# Reading a nanobody interface on a Spo0A homolog

The target is a Stage 0 sporulation protein A homolog from Eubacteriales, possibly a single domain of it: MGQMVIIIDDNEDIANITCELLNTMGYNATSALSGEEGIAKAKAQKPGVILCDIGMPGMNGYDVAKYIRQDDELKDVYLIAISGYSGPRDIKLSIEAGFDKHLIKPLNLDTLKMILDGIFVSP

The starting binder is a nanobody: QVQLVESGGGLVQAEGSLRLSCLVSGDDFSLYTAGWYRQAPGKQREFVARIPGSGSTVYADSVRGRFTISKDNSKKTLYLQMGSLQPEDTAVYYCRLDAEIDYWGQGTQVTVSS

Numbering is sequential along each chain, with no antibody scheme. The site spans the target's helix residues R69, I95, T111, I115, G118 and I119, strand residues Y78 and K101, and loop residues D76, V77, G98, F99, D100, V121 and P123.

Every structure and effect on binding here is a computed prediction, not a measurement. Each mutant is compared with the parent sequence, the best design so far, which changes only where stated.

## 1. R96E

What does R96E in CDR3 do?

It is strongly disfavored by the calculation. Binder R96 hydrogen-bonds to the backbone of target G118, whereas the mutant has no reliable pose. Glutamate is shorter, oppositely charged and presumably unable to donate that bond.

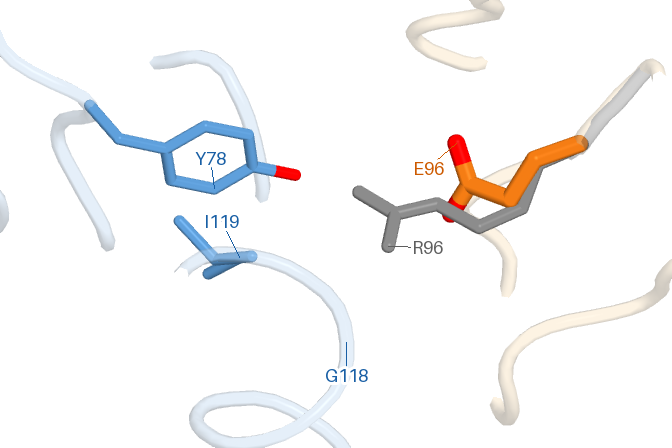
R96E overlaid on the parent's pose, with the old side chain gray, the new one orange, and target Y78, G118 and I119 blue. These views use one predicted model apiece and draw its polar contacts as dashes; a bond that most other predictions lack is treated as absent in the text.

## 2. S56L

How does S56L in CDR2 fare?

It ties with the parent sequence in silico and is not kept. Serine has no lasting target contact, while leucine rests against target R69. The added contact brings no evident gain here.

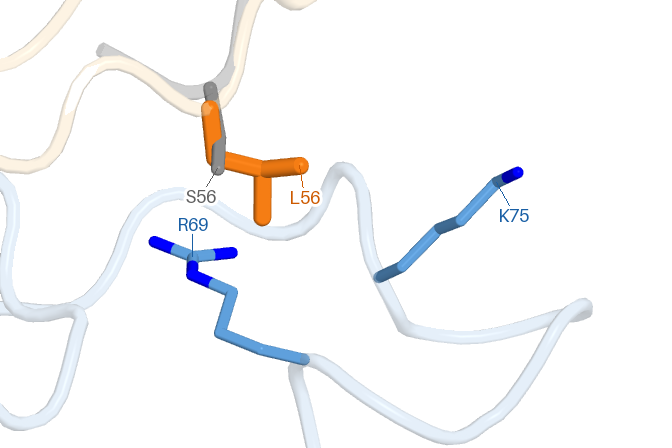
S56L with target R69 and K75.

## 3. P52I

What follows from P52I in CDR2?

The mutant outperforms in silico and becomes the parent sequence. Proline only grazes target D100, but isoleucine packs against it, and binder T33 gains another hydrogen bond to D100. The larger side chain probably fills spare room.

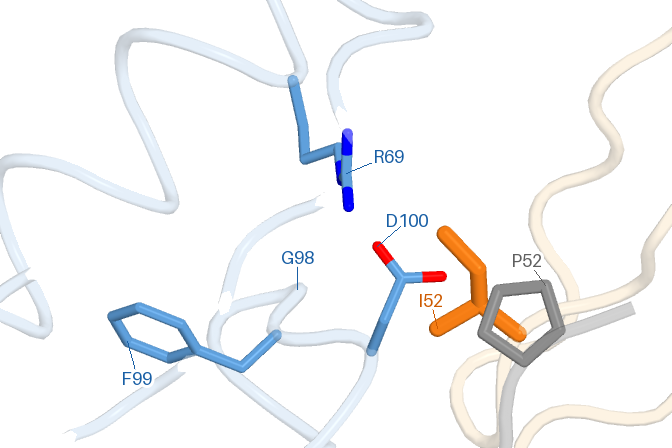
P52I with target R69, G98, F99 and D100.

## 4. I101G

Does I101G in CDR3 make a difference?

The calculation disfavors it heavily. The isoleucine has no persistent target contact and the glycine merely brushes target K101, so contacts do not explain this. Glycine may leave the loop too flexible.

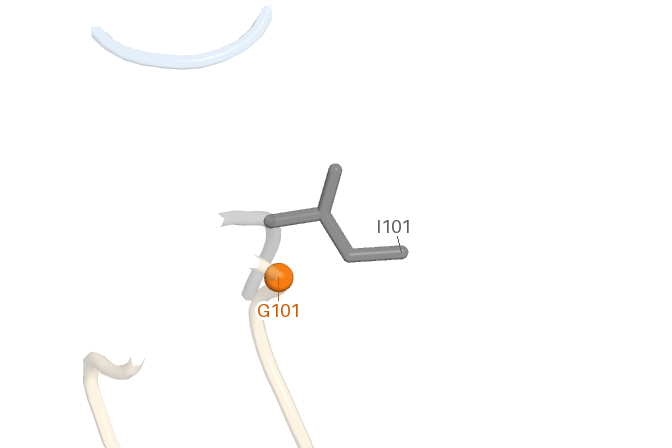
I101G, with no target residue near enough to draw.

## 5. R50S+G53A

What happens with R50S+G53A in CDR2?

The pair underperforms badly in silico, with no dependable pose. Binder R50, despite lying near the positive target R69, salt-bridges target D100, packs against Y78 and hydrogen-bonds to the D76 and V77 backbones. Binder G53 only skims target I95. Serine probably cannot span arginine's network, but the alanine may also contribute.

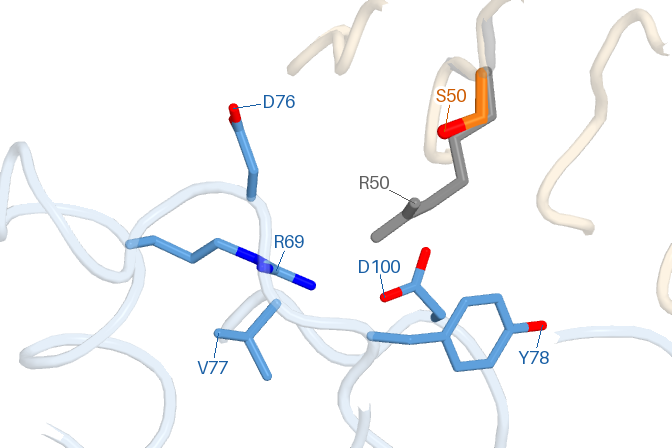
R50S overlaid on the parent's pose, with target R69, D76, V77, Y78 and D100.

## 6. T33R

How does the calculation treat T33R in CDR1?

It strongly disfavors the mutant. Threonine hydrogen-bonds to target D100, including its backbone. Arginine instead salt-bridges target D76 and D100, bonds to the V77 backbone, packs against Y78 and approaches the like-charged R69.

The pose shifts, and binder R50 moves away from target R69, trading its backbone bonds for a D76 salt bridge. Binder L31 and R96 gain contacts with target I95 and S122, respectively. The new arginine seems to compete for the niche of R50, a cost that the new contacts do not repay.

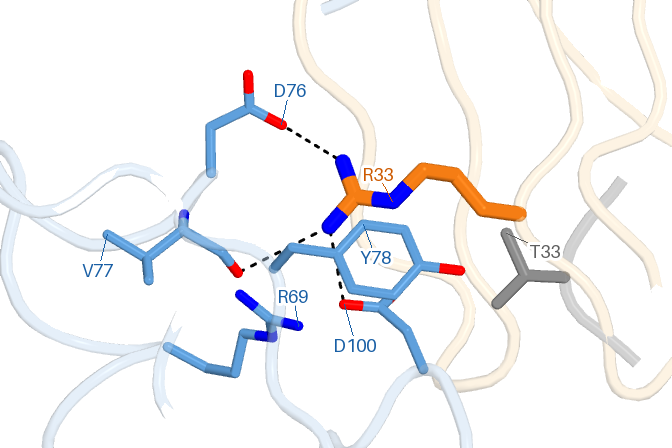
T33R with target R69, D76, V77, Y78 and D100.

## 7. R50K+D98L

What comes of R50K+D98L, in CDR2 and CDR3?

This mutant greatly underperforms in silico, and its placement is uncertain. Lysine keeps the charge of binder R50 but has fewer hydrogen-bond donors for the site around target D76, V77 and D100. Leucine cannot make the hydrogen bond from binder D98 to target Y78. Either change could be responsible.

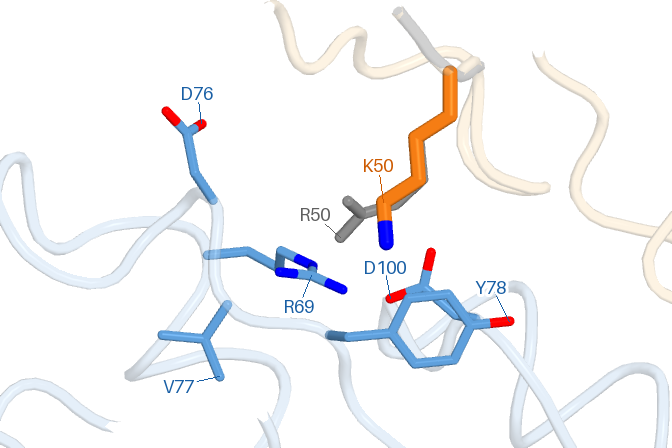
R50K overlaid on the parent's pose, with target R69, D76, V77, Y78 and D100.

## 8. I52V+T57S

How does I52V+T57S in CDR2 compare?

It is disfavored by the calculation. Valine retains the packing against target D100 and adds G98, while binder position 57 only grazes target D76 either way. Both side chains shrink, which may loosen the fit, but their effects cannot be separated.

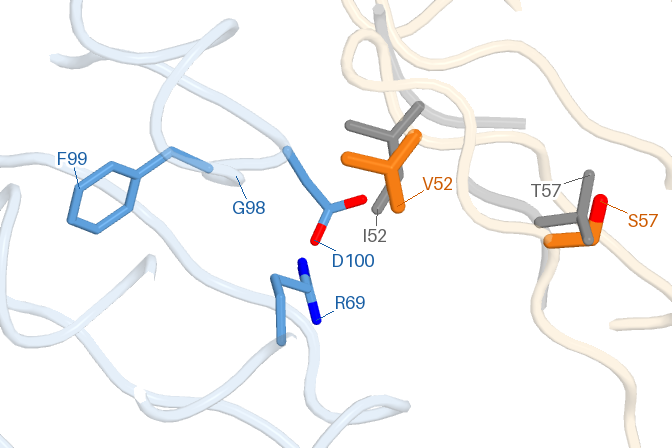
I52V+T57S with target R69, G98, F99 and D100.

## 9. V58A

What is the effect of V58A in CDR2?

It underperforms by a wide margin in silico. Alanine still lies against target D76, as valine does, and binder I52 adds contact with target G98. No contact disappears, though alanine may cover D76 less fully.

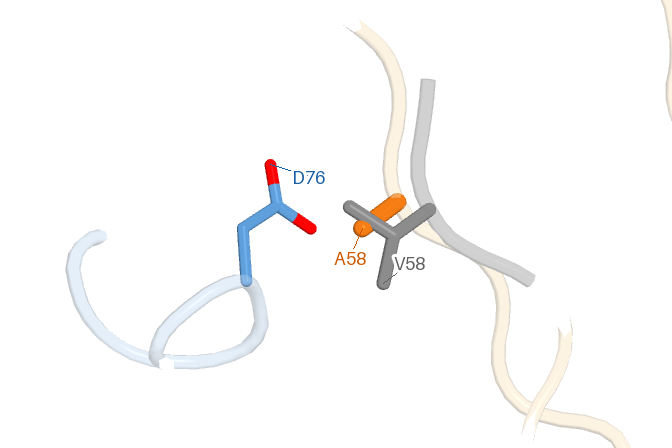
V58A with target D76.

## 10. V58R

What about V58R at the same position?

The calculation strongly disfavors it. Valine's packing against target D76 gives way to an unresolved pose, although arginine's charge would complement aspartate. Taken with V58A, this suggests a preference for valine's size and shape.

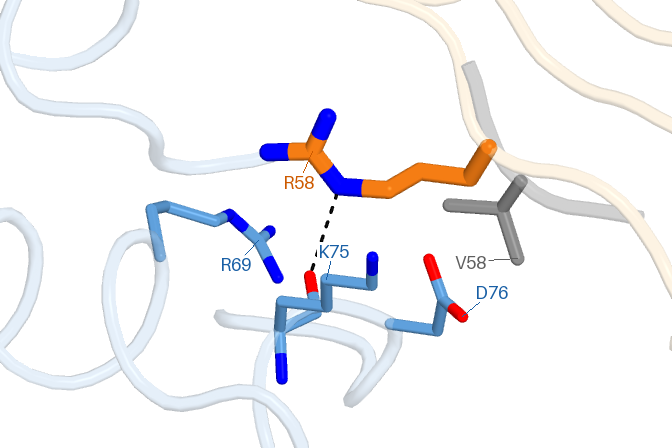
V58R with target R69, K75 and D76.

## 11. S54P

Where does S54P in CDR2 leave the design?

The mutant underperforms in silico. Serine hardly reaches target I95, whereas proline packs against it. Proline's backbone constraints may cost more than that contact returns.

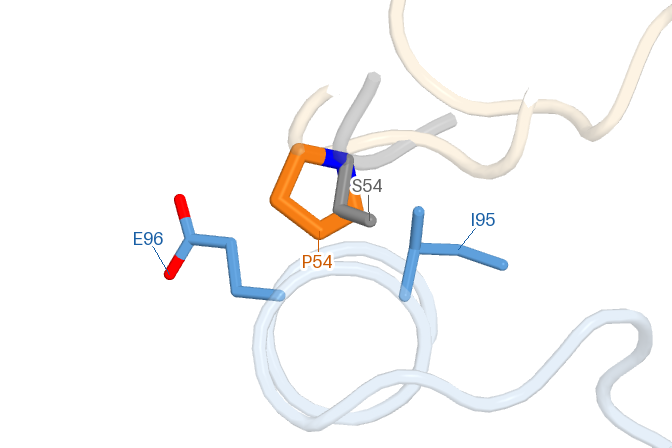
S54P with target I95 and E96.

## 12. I52L+S56I

What does I52L+S56I in CDR2 do?

The pair is favored by the calculation and becomes the parent sequence. Leucine preserves the packing against target D100, and isoleucine rests on target R69, where serine has no stable contact. Binder T33 loses its extra D100 hydrogen bond but keeps the backbone one. A better hydrophobic fit is plausible, though neither substitution can be credited alone.

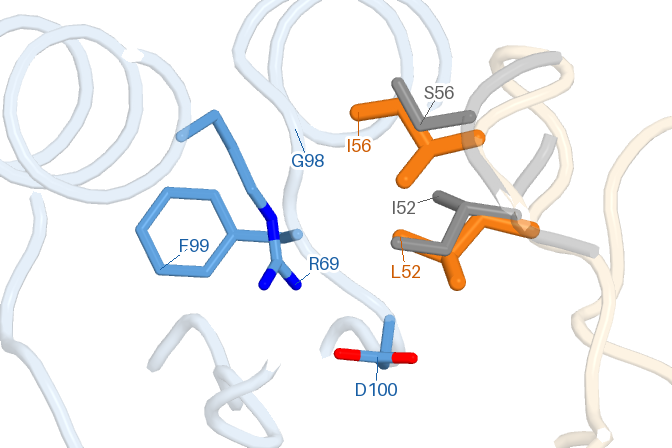
I52L+S56I with target R69, G98, F99 and D100.

## 13. R96L

How does R96L in CDR3 perform?

It underperforms severely in silico and yields no trustworthy pose. Leucine, like glutamate, lacks a side-chain donor to replace arginine's bond to the target G118 backbone. Both results suggest this spot needs a long hydrogen-bond donor.

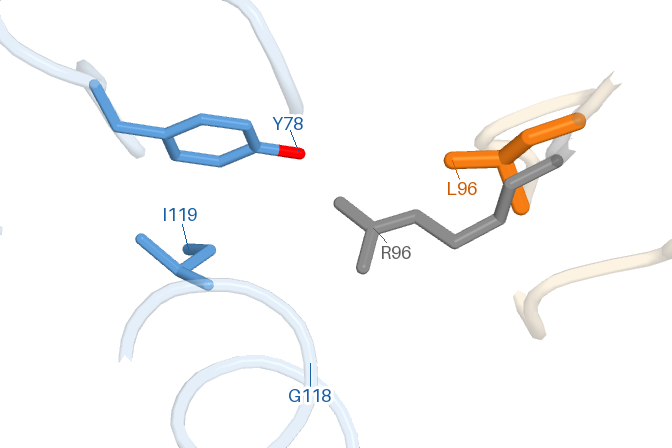
R96L with target Y78, G118 and I119.

## 14. D98S

What results from D98S in CDR3?

The substitution is heavily disfavored by the calculation. Serine keeps aspartate's hydrogen bond to target Y78 and adds a backbone bond to target K101, while binder R96 gains packing against target G118 and I119. These contacts do not account for the drop. Aspartate's charge, also absent in D98L, may matter.

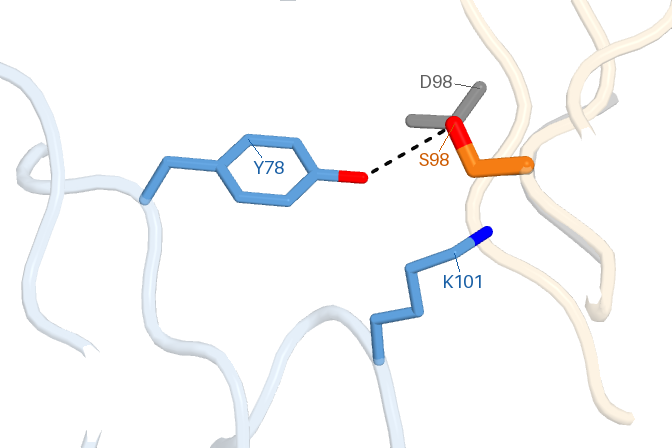
D98S with target Y78 and K101.

## 15. L31E+T33D

How does L31E+T33D in CDR1 turn out?

The calculation strongly disfavors it and finds no convincing pose. In the parent sequence, L31 brushes target I95 and T33 bonds to the target D100 backbone. The new acids may be repelled by D100 or ill-suited to the hydrophobic I95, and neither is tested alone.

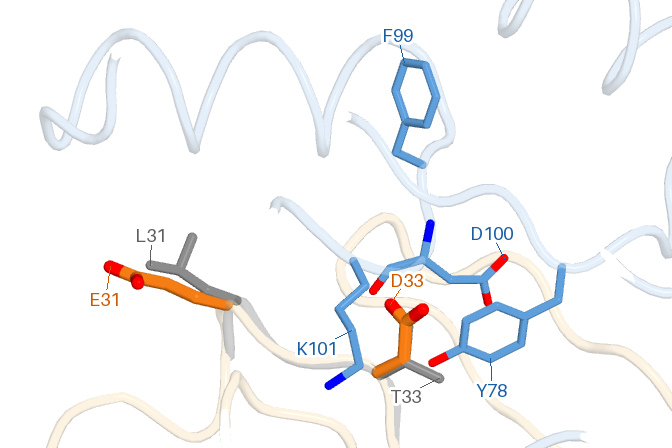
L31E+T33D overlaid on the parent's pose, with target Y78, F99, D100 and K101.

## 16. S54F

What happens with S54F in CDR2?

It greatly underperforms in silico. Serine skims target I95, while phenylalanine packs against target E96. Binder T33 regains its extra D100 bond, but binder Y37 loses contact with target V121. With S54P, this suggests the loop prefers a small, unconstraining residue here.

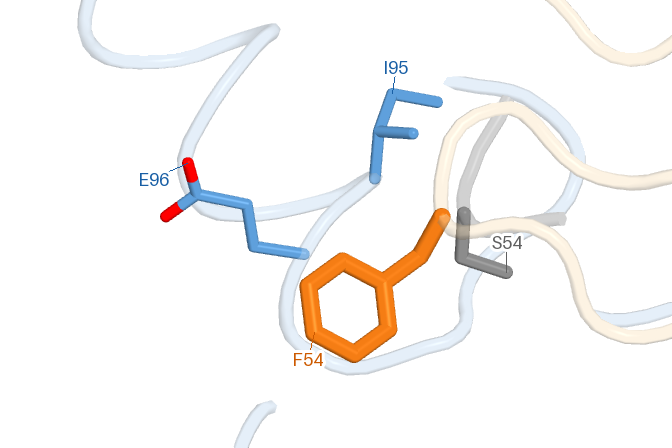
S54F with target I95 and E96.

## What this target wants

The best design carries P52L+S56I relative to the start, far outperforms it in silico and has a confidently predicted interface: QVQLVESGGGLVQAEGSLRLSCLVSGDDFSLYTAGWYRQAPGKQREFVARILGSGITVYADSVRGRFTISKDNSKKTLYLQMGSLQPEDTAVYYCRLDAEIDYWGQGTQVTVSS

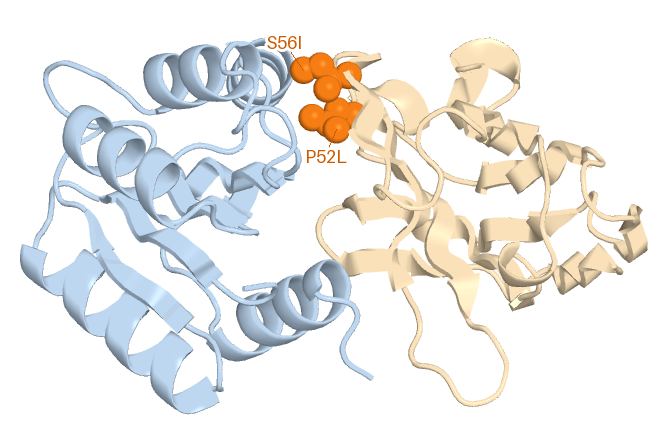
The final complex, with the target pale blue, the binder pale orange and side chains that differ from the start as orange spheres.

The predictions favor a polar core. Binder R96 donates a hydrogen bond to the target G118 backbone, binder D98 bonds to target Y78, and a compact binder T33 meets the target D100 backbone. Binder R50 links target D76, V77, Y78 and D100, though it is only ever changed alongside another residue.

Around this core, they favor aliphatic packing: binder L52 on target D100, paired with I56 on R69, and V58 on D76. Binder Y37 and R45 against target V121, the R64 salt bridge to target D76, and the A99 and D102 contacts with target K101 complete the modelled interface but are untested.

The calculation argues against replacing R96 or D98, resizing V58, or placing arginine at binder position 33, paired acids at 31 and 33, proline or phenylalanine at 54, or glycine at 101. An added contact does not by itself mean better predicted binding.